# Designing an antibody Fv against a CmcI family methyltransferase

Our target is a CmcI family methyltransferase from Mesorhizobium sp.: MILHCIRLIWELQPRTILELGSYQGGSGLWFADHMSMLCDKPGEVHSFDLHINCVHENAKHPLLTFHQVDLSAELLDKTLLLRLPHPWLVIDDAHVKVFTIFSYIKKFLEQGDYY

We start from this Fv, numbered sequentially along each chain: VH: EVQLQQSGPELVKPGASVKMSCKASGYTLEVLVAHWVKQKPGQGLEWIGYILLELGLTKYNEKFKGKATLTSDKSSSTAYMELSSLTSEDSAVYYCARFFGEPYWGQGTLVTVSA VL: DIVMTQSPATLSVTPGDRVSLSCRASQSERPLIHWYRQKSHESPRLLIKYNSTLVSGIPSRFSGSGSGSDFTLSINSVEPEDVGVYYCQNYNPTSSTFGSGTKLEIK

Computed backbone of the complex, before any changes:
């Protein structure tokens, strides 16, 4: 629900949004736009998908970074996760290996993050 | 296509209050945030604040806290701004605007504060 | 408070000139800069969004650039219709703050 996501961003004030499953990049841009408007401090959106070649060239935003990763076969870059500021908003739309991905991400979660 | 239609000009006396409207029409999944901007004659633009139309959540420029009050009616897709304790410094054109997706500005509401 | 400093305040040019309008954001980390043109008696019109993205329908003679705290709107060959006041806007997380504007005039 679009309103639920807007309320979450406004209330949580995330410094990092992790999107697992970039699709065609439209949702990543949507999150970056809304983070830039609703959050008082600058943040980052990181979107992960196997097929980032399907991302539209118009899906560009200064806060948005796309990462090519096979979520069914790879773990996310530990060095990246350790540097990302909290609170986190994690959007899991990968539809693969849910327990494995969550168990890995859980190691980096802090109080105030939302999954 | 999105249009923002603002209420007509207002001539008001010092010390009074004025309430103006901004109605969103047309198709958009992203017309959920209405920003308000002040422009005194021959001068620049000042951001007043925003309201999330469906949720009624607001954020204000500190300069305008106590001066401007933002409300909304989600059933009519209308945002409102009330200016209180009017002085000649409040004489201006007031715009409502959407900054996300396809940005659109209303035509402006002229407020003239005159004894 | 975020201050958006624009320079010059007024720029008088001849059609065909290449011009650059400057905008500096104080105390803003990773600002998101929009550029608008406002013609007399009209609402502002967005030209450039997110520092450098040209808005659909805006002529390619307009471009945006910059990083850190310093941003530039460029017009590579000014046309008479480009007369107006140009504003930069920082709507990044501390506030949506507009610059003071640059008035572009034709000599």
């Amino acid at each position: 629900m679009i309103l639920h996501c807007i309320r979450l961003i406004w209330e949580l004030q995330p410094r990092t949004i992790l999107e697992l499953g970039s699709y065609q990049g439209g949702s990543g841009l949507w999150f970056a736009d809304h983070m830039s408007m609703l959050c008082d401090k600058p943040g980052e959106v990181h979107s992960f998908d196997l097929h980032i070649n399907c991302v539209h060239e118009n899906a560009k935003h200064p806060l948005l970074t796309f990462h090519q990763v096979d979520l069914s076969a790879e773990l996310l870059d530990k060095t990246l996760l350790l540097r990302l500021p909290h609170p986190w908003l994690v959007i899991d739309d990968a539809h693969v290996k849910v327990f494995t991905i969550f168990s890995y991400i859980k190691k980096f979660l802090e109080q105030g993050d939302y999954y | 296509e999105v249009q923002l239609q603002q209420s007509g000009p207002e001539l008001v006396k010092p010390g009074a209050s004025v309430k103006m409207s901004c109605k969103a029409s047309g198709y958009t999944l992203e017309v959920l945030v209405a920003h308000w901007v002040k422009q005194k004659p021959g001068q620049g633009l000042e951001w007043i604040g925003y309201i999330l139309l469906e949720l009624g959540l607001t954020k204000y420029n500190e300069k305008f806290k106590g001066k401007a009050t933002l409300t909304s009616d989600k059933s009519s897709s209308t945002a409102y701004m009330e200016l209180s304790s009017l002085t000649s410094e409040d004489s201006a054109v007031y715009y409502c605007a959407r900054f996300f997706g396809e940005p659109y500005w209303g035509q402006g509401t002229l407020v003239t504060v005159s004894a | 408070d975020i201050v958006m400093t624009q320079s010059p305040a007024t720029l008088s040019v001849t059609p065909g000139d290449r011009v650059s309008l400057s905008c500096r954001a104080s105390q803003s980390e990773r600002p998101l800069i929009h550029w608008y043109r406002q013609k007399s008696h009209e609402s502002p019109r967005l030209l450039i969004k997110y520092n450098s993205t040209l808005v659909s329908g805006i002529p390619s003679r307009f471009s945006g650039s910059g990083s850190g705290s310093d941003f530039t709107l460029s017009i590579n060959s000014v046309e008479p219709e480009d007369v107006g006041v140009y504003y930069c806007q920082n709507y990044n997380p501390t506030s949506s703050t507009f610059g003071s504007g640059t008035k572009l005039e034709i000599k």

Every structure and binding outcome here comes from computation rather than measurement.

## Heavy-chain F100→I + light-chain L32→A

This first pair is predicted to be harmless. Heavy-chain I100 keeps phenylalanine's contacts with target H34 and M37 but loses D33, while the short light-chain A32 gives up target S36, H61 and P62. New packing between heavy-chain F99 and target M37 may compensate. The starting design remains our template, the best design so far.

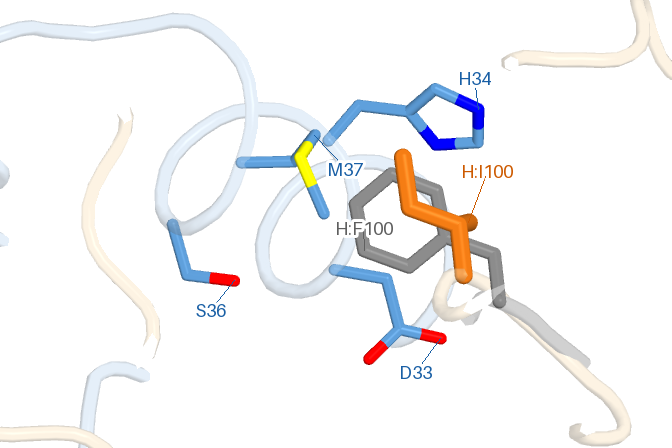
Heavy-chain F100→I beside target D33, H34 and M37, with the old side chain gray, the new one orange and target residues blue. In every panel, a dashed line is a polar contact in that particular model; the discussion ignores those that don't recur across predictions.

## Heavy-chain L52→I + F100→Y

Predicted binding is improved, and this variant becomes the template. Heavy-chain position 52 shifts from target I6 to L38, another aliphatic partner. Heavy-chain Y100 covers target D33, H34 and M37 just as phenylalanine does, and light-chain R30 gains a hydrogen bond to the backbone of target P62. We cannot tell which change matters more.

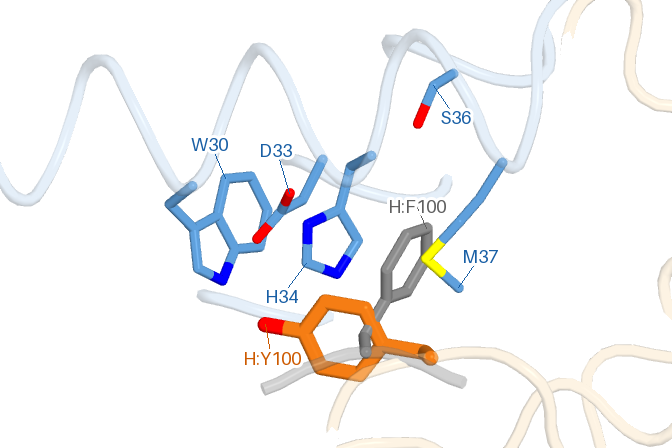
Heavy-chain F100→Y beside target D33, H34 and M37.

## Heavy-chain V33→N + L55→M

Here we get a large predicted loss. In the template, heavy-chain V33 rests against target M37, and heavy-chain L55 against target L3 and R7. Polar asparagine may suit the methionine poorly, but the variant has no reliable placement in which to check that.

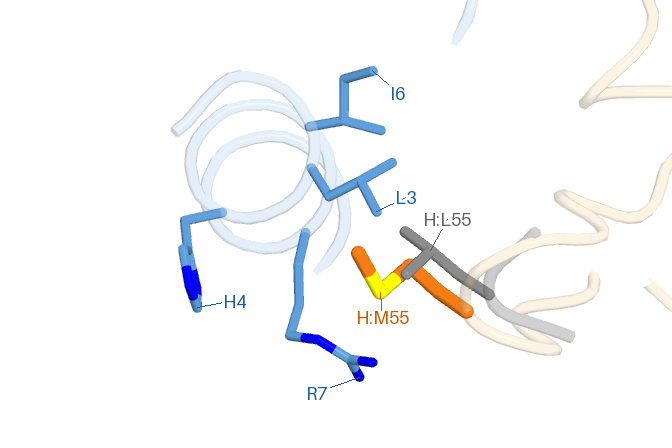
Heavy-chain L55→M, overlaid on the template's pose, near target L3 and R7.

## Light-chain R30→L + Y91→D + P93→L

These changes are predicted to be very harmful, and the binding geometry becomes uncertain. Leucine cannot reproduce the side-chain hydrogen bond from light-chain R30 to the backbone of target P62. The variant also replaces a proline lying against target D40, and puts a charge where an aromatic ring meets target M37, which is plausibly costly.

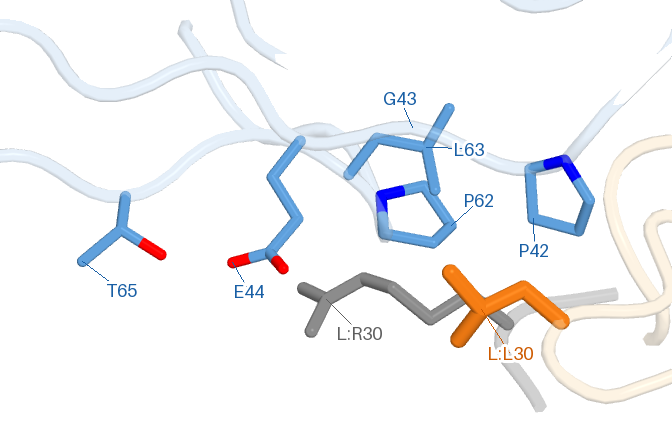
Light-chain R30→L near target P42, P62 and L63.

## Heavy-chain L55→W + L57→E + light-chain Y50→E

Predicted binding is sharply reduced. Without a trustworthy complex, we reason from the template, where light-chain Y50 hydrogen-bonds to target D33. Glutamate there could repel the aspartate. On the heavy chain, we also have extra bulk beside target L3 and R7, and an acid facing target W10.

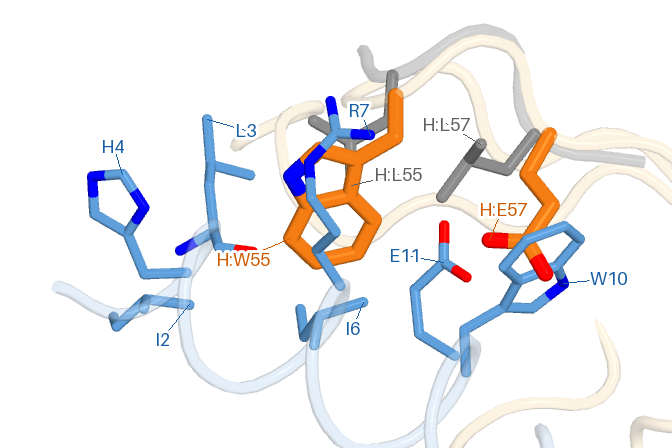
Heavy-chain L55→W + L57→E, overlaid on the template's pose, near target L3, R7 and W10.

## Heavy-chain I52→N + L57→Y + light-chain R30→P

The result is a large predicted loss, with no dependable pose. Heavy-chain I52 and L57 ordinarily meet target L38 and W10, so asparagine may weaken a hydrophobic patch whose shape tyrosine also alters. Proline, meanwhile, cannot donate light-chain R30's hydrogen bond to the target backbone.

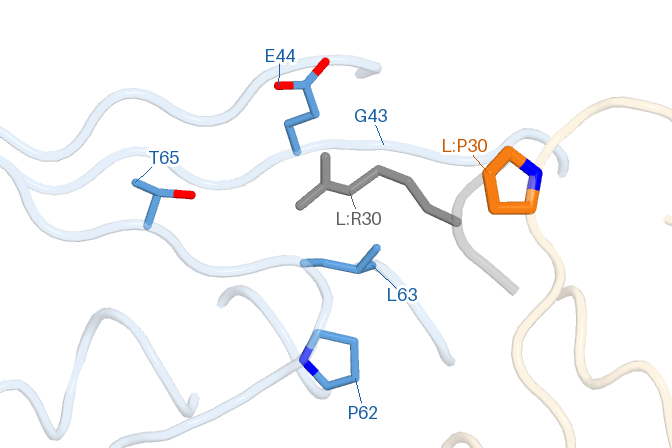
Light-chain R30→P, overlaid on the template's pose, near target P62 and L63.

## Heavy-chain I52→Q + Y100→F + light-chain P93→T

This combination is predicted to be harmful, and its contacts are unresolved. Phenylalanine already covers target D33, H34 and M37 in the starting design. Suspicion therefore falls more on the polar glutamine near target L38, or on losing the rigid proline beside target D40.

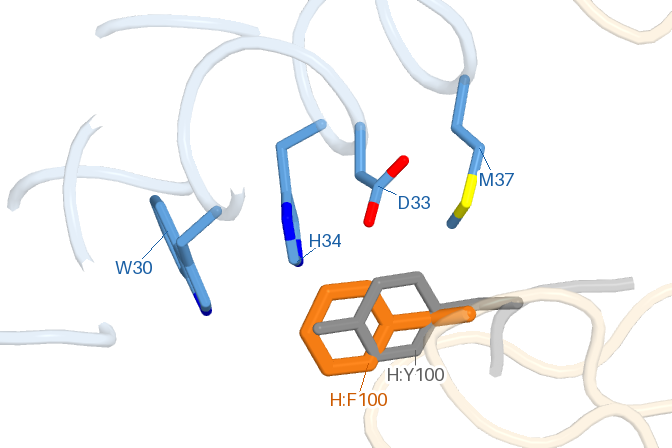
Heavy-chain Y100→F beside target D33, H34 and M37.

## Heavy-chain Y100→P + light-chain E29→V + T94→S

We see a predicted gain, and all three changes enter the template. Heavy-chain P100 still contacts target D33, H34 and M37, so this helix apparently needs no aromatic partner there. Light-chain V29 loses a glancing contact with target P42. Light-chain S94 only grazes target D40, giving up threonine's packing on target M37, L38 and C39 and its hydrogen bonds to C39 and D40.

Those losses hardly explain a gain, but shifts elsewhere might. Heavy-chain H35 now meets target M37, and light-chain R30 moves its hydrogen bonding from the backbone of target P62 to that of P42 and G43.

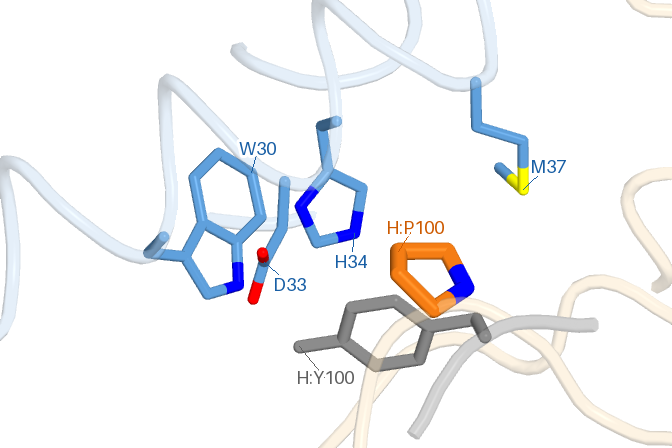
Heavy-chain Y100→P beside target D33, H34 and M37.

## Heavy-chain L55→I + light-chain Y50→F

Predicted binding is reduced. Light-chain F50 still lies against target H61 and P62, but without the hydroxyl it loses hydrogen bonds to target D33 and S36. Heavy-chain I55 keeps target L3 and loses R7. Either conservative change could be responsible.

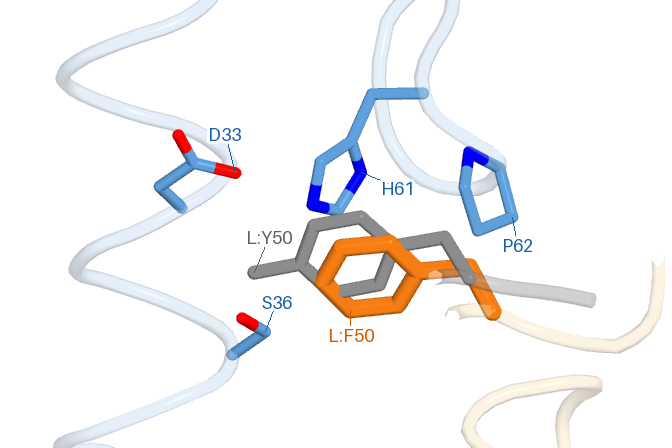
Light-chain Y50→F among target D33, S36, H61 and P62.

## Heavy-chain F99→L + light-chain Y50→K + S94→E

Together these are predicted to be very harmful, and the Fv cannot be placed reliably. Lysine could in principle pair with target D33, but it lacks the ring that lies against target H61 and P62. Glutamate may repel target D40, while the replaced heavy-chain F99 only brushes target M37.

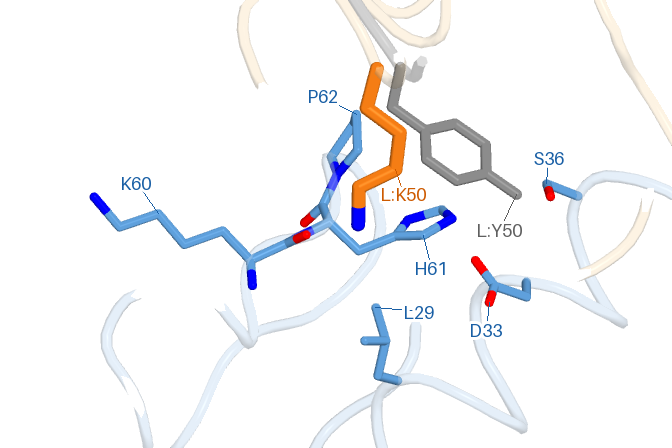
Light-chain Y50→K, overlaid on the template's pose, near target D33, H61 and P62.

## Heavy-chain Y50→V + L57→R + light-chain S94→D

Predicted binding is greatly reduced, leaving no convincing pose. In the template, heavy-chain Y50 contacts target W10 and L38, and heavy-chain L57 also meets that tryptophan. Valine is probably too small to replace the ring, and the new aspartate may sit badly beside target D40.

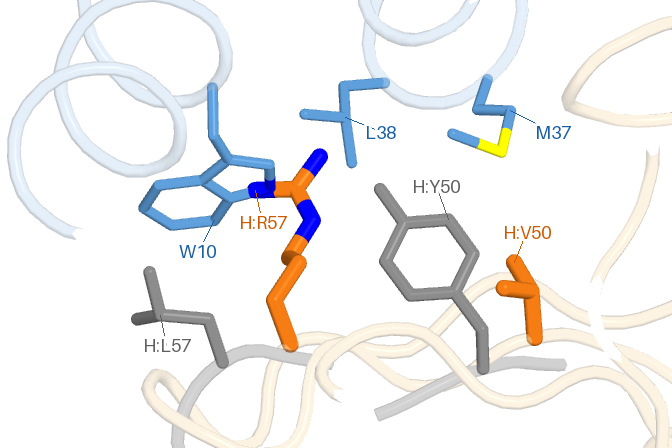
Heavy-chain Y50→V + L57→R near target W10, M37 and L38.

## Heavy-chain L55→E + L57→R + light-chain S94→N

This variant gives a predicted loss, despite two new salt bridges. Heavy-chain E55 pairs with target R7, and heavy-chain R57 pairs with target E11 while staying against W10. Light-chain N94 grazes target D40 much as serine does. Perhaps the ion pairs cannot repay the cost of shedding water and losing leucine's packing against target L3 and R7.

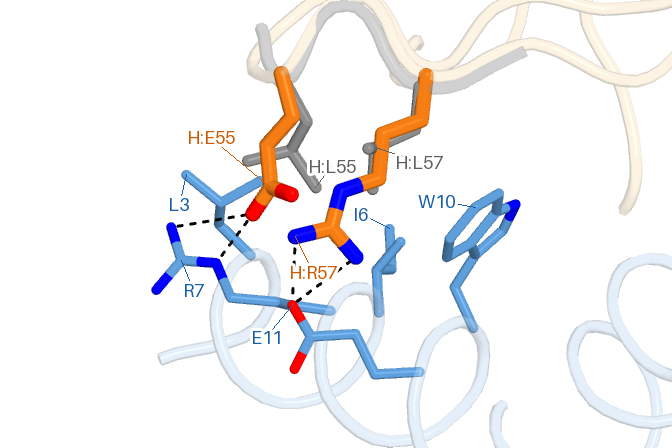
Heavy-chain L55→E + L57→R near target L3, R7, W10 and E11.

## Heavy-chain L55→R + F99→R + light-chain L32→F

The predicted loss is large, and we have only the template's contacts to go on. One arginine would face the like charge of target R7, and the other the nonpolar target M37. Phenylalanine may also crowd the space that light-chain L32 fills against target S36 and P62.

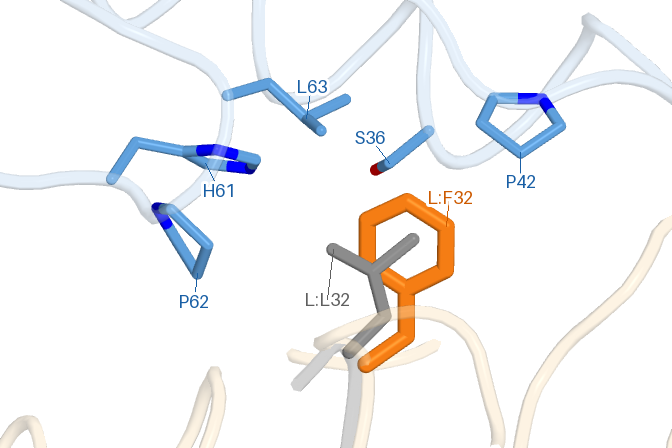
Light-chain L32→F near target S36, H61 and P62.

## Heavy-chain H35→N + L57→K + light-chain Y91→F

This trio is predicted to be helpful, and we carry it forward. Heavy-chain K57 keeps the contact with target W10, presumably through its hydrocarbon stem. Light-chain F91 retains target M37 but loses S36, and heavy-chain N35 largely withdraws from that methionine.

Elsewhere, heavy-chain W47 and Y50 reach target M37 as heavy-chain V33 leaves it, and heavy-chain L32 meets target W30. This repacking may outweigh the loss of light-chain Y50's hydrogen bond to target S36, though no single change can take the credit.

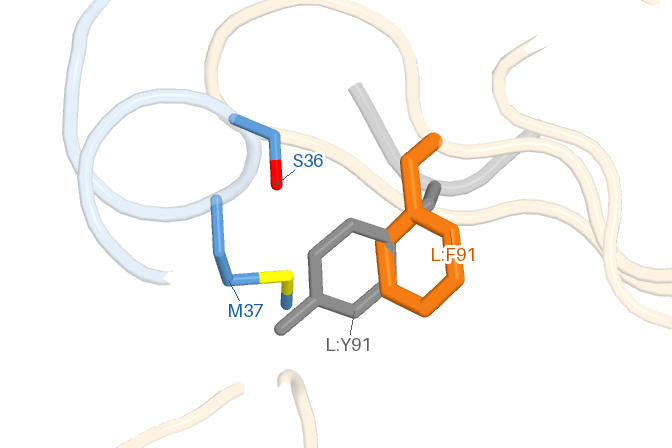
Light-chain Y91→F beside target S36 and M37.

## Heavy-chain K57→Y + light-chain F91→H + S94→R

Predicted binding is essentially unchanged, so the template stays. Heavy-chain Y57 keeps target W10 and adds hydrogen bonds to target R7 and E11, while light-chain H91 still meets target M37. Possibly offsetting the new bonds, light-chain R94 only skims target D40, and heavy-chain L32 and W47 lose their contacts with target W30 and M37.

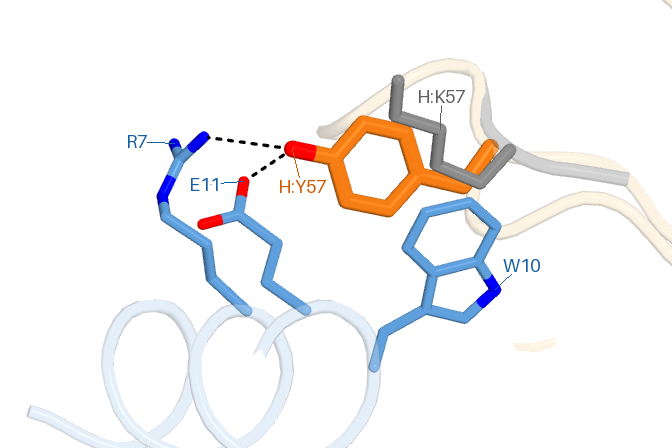
Heavy-chain K57→Y beside target R7, W10 and E11.

## Heavy-chain T58→A + light-chain Y50→R + F91→P

These changes are predicted to be harmful. Light-chain R50 forms a salt bridge with target D33 and a hydrogen bond to the backbone of target K60, but loses tyrosine's hydrogen bond to target H61. Heavy-chain A58 drops a marginal contact with target W10. Light-chain P91 scarcely reaches target M37, and heavy-chain W47 leaves it, so poorer coverage of the methionine may contribute.

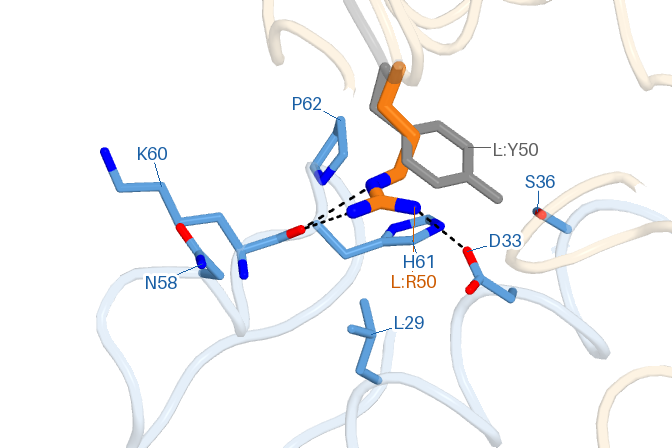
Light-chain Y50→R among target D33, K60, H61 and P62.

## Heavy-chain E30→R + K59→R + light-chain S94→T

Predicted binding is improved, giving us a new template. Heavy-chain R59 keeps lysine's salt bridge to target D40, and adds packing against target W10 and a hydrogen bond to the backbone of target L38. Arginine's broad guanidinium group suits such multiple contacts, making it a plausible, though unisolated, source of the gain. Light-chain T94 contacts target D40 as serine does, and heavy-chain position 30 has no stable target contact before or after.

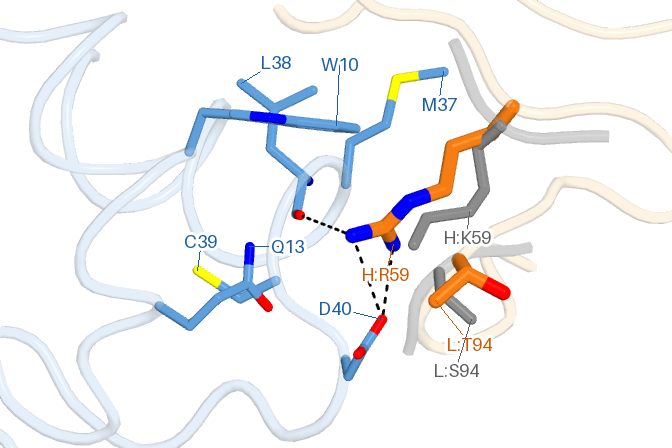
Heavy-chain K59→R + light-chain S94→T near target W10, L38 and D40.

## What this target wants from a binder

That last variant is our best overall, with predicted binding greatly improved over the start. It carries heavy-chain E30→R + H35→N + L52→I + L57→K + K59→R + F100→P and light-chain E29→V + Y91→F.

Here is its sequence: VH: EVQLQQSGPELVKPGASVKMSCKASGYTLRVLVANWVKQKPGQGLEWIGYIILELGKTRYNEKFKGKATLTSDKSSSTAYMELSSLTSEDSAVYYCARFPGEPYWGQGTLVTVSA VL: DIVMTQSPATLSVTPGDRVSLSCRASQSVRPLIHWYRQKSHESPRLLIKYNSTLVSGIPSRFSGSGSGSDFTLSINSVEPEDVGVYYCQNFNPTSSTFGSGTKLEIK

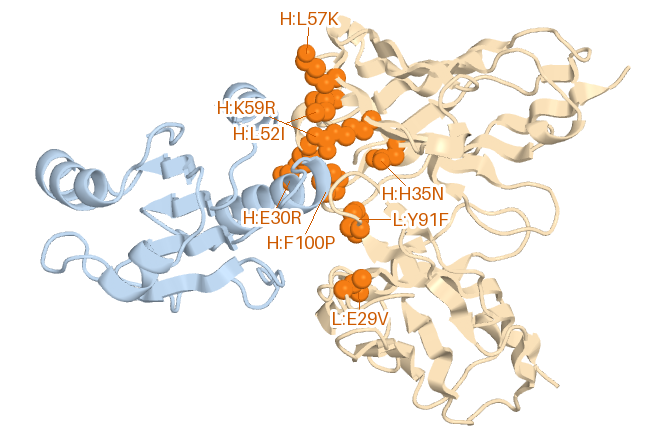
The whole final complex, with the target pale blue, the binder pale orange and side chains that differ from the start as orange spheres.

The predictions favor nonpolar coverage of target L3, I6, W10 and L38, supplied chiefly by heavy-chain L32, Y50, I52 and L55. Heavy-chain position 57 is more permissive, reaching the tryptophan with leucine, lysine or tyrosine. Around target M37, they favor rings: heavy-chain Y50, F99 and P100, and light-chain F91.

They also favor three polar anchors. Light-chain Y50 hydrogen-bonds to target D33 and H61 while lying against P62, heavy-chain R59 pairs with target D40, and light-chain R30 bonds to the backbone of target P42.

The cautions are inferences, because the changes always come in combination. Every variant replacing heavy-chain L55 or light-chain Y50 shows a predicted loss, as does every one with an amide side chain at heavy-chain 52 or an acid at light-chain 91 or 94. Overall, the predictions favor preserving close packing and adding polar contacts around it, rather than trading that packing for salt bridges.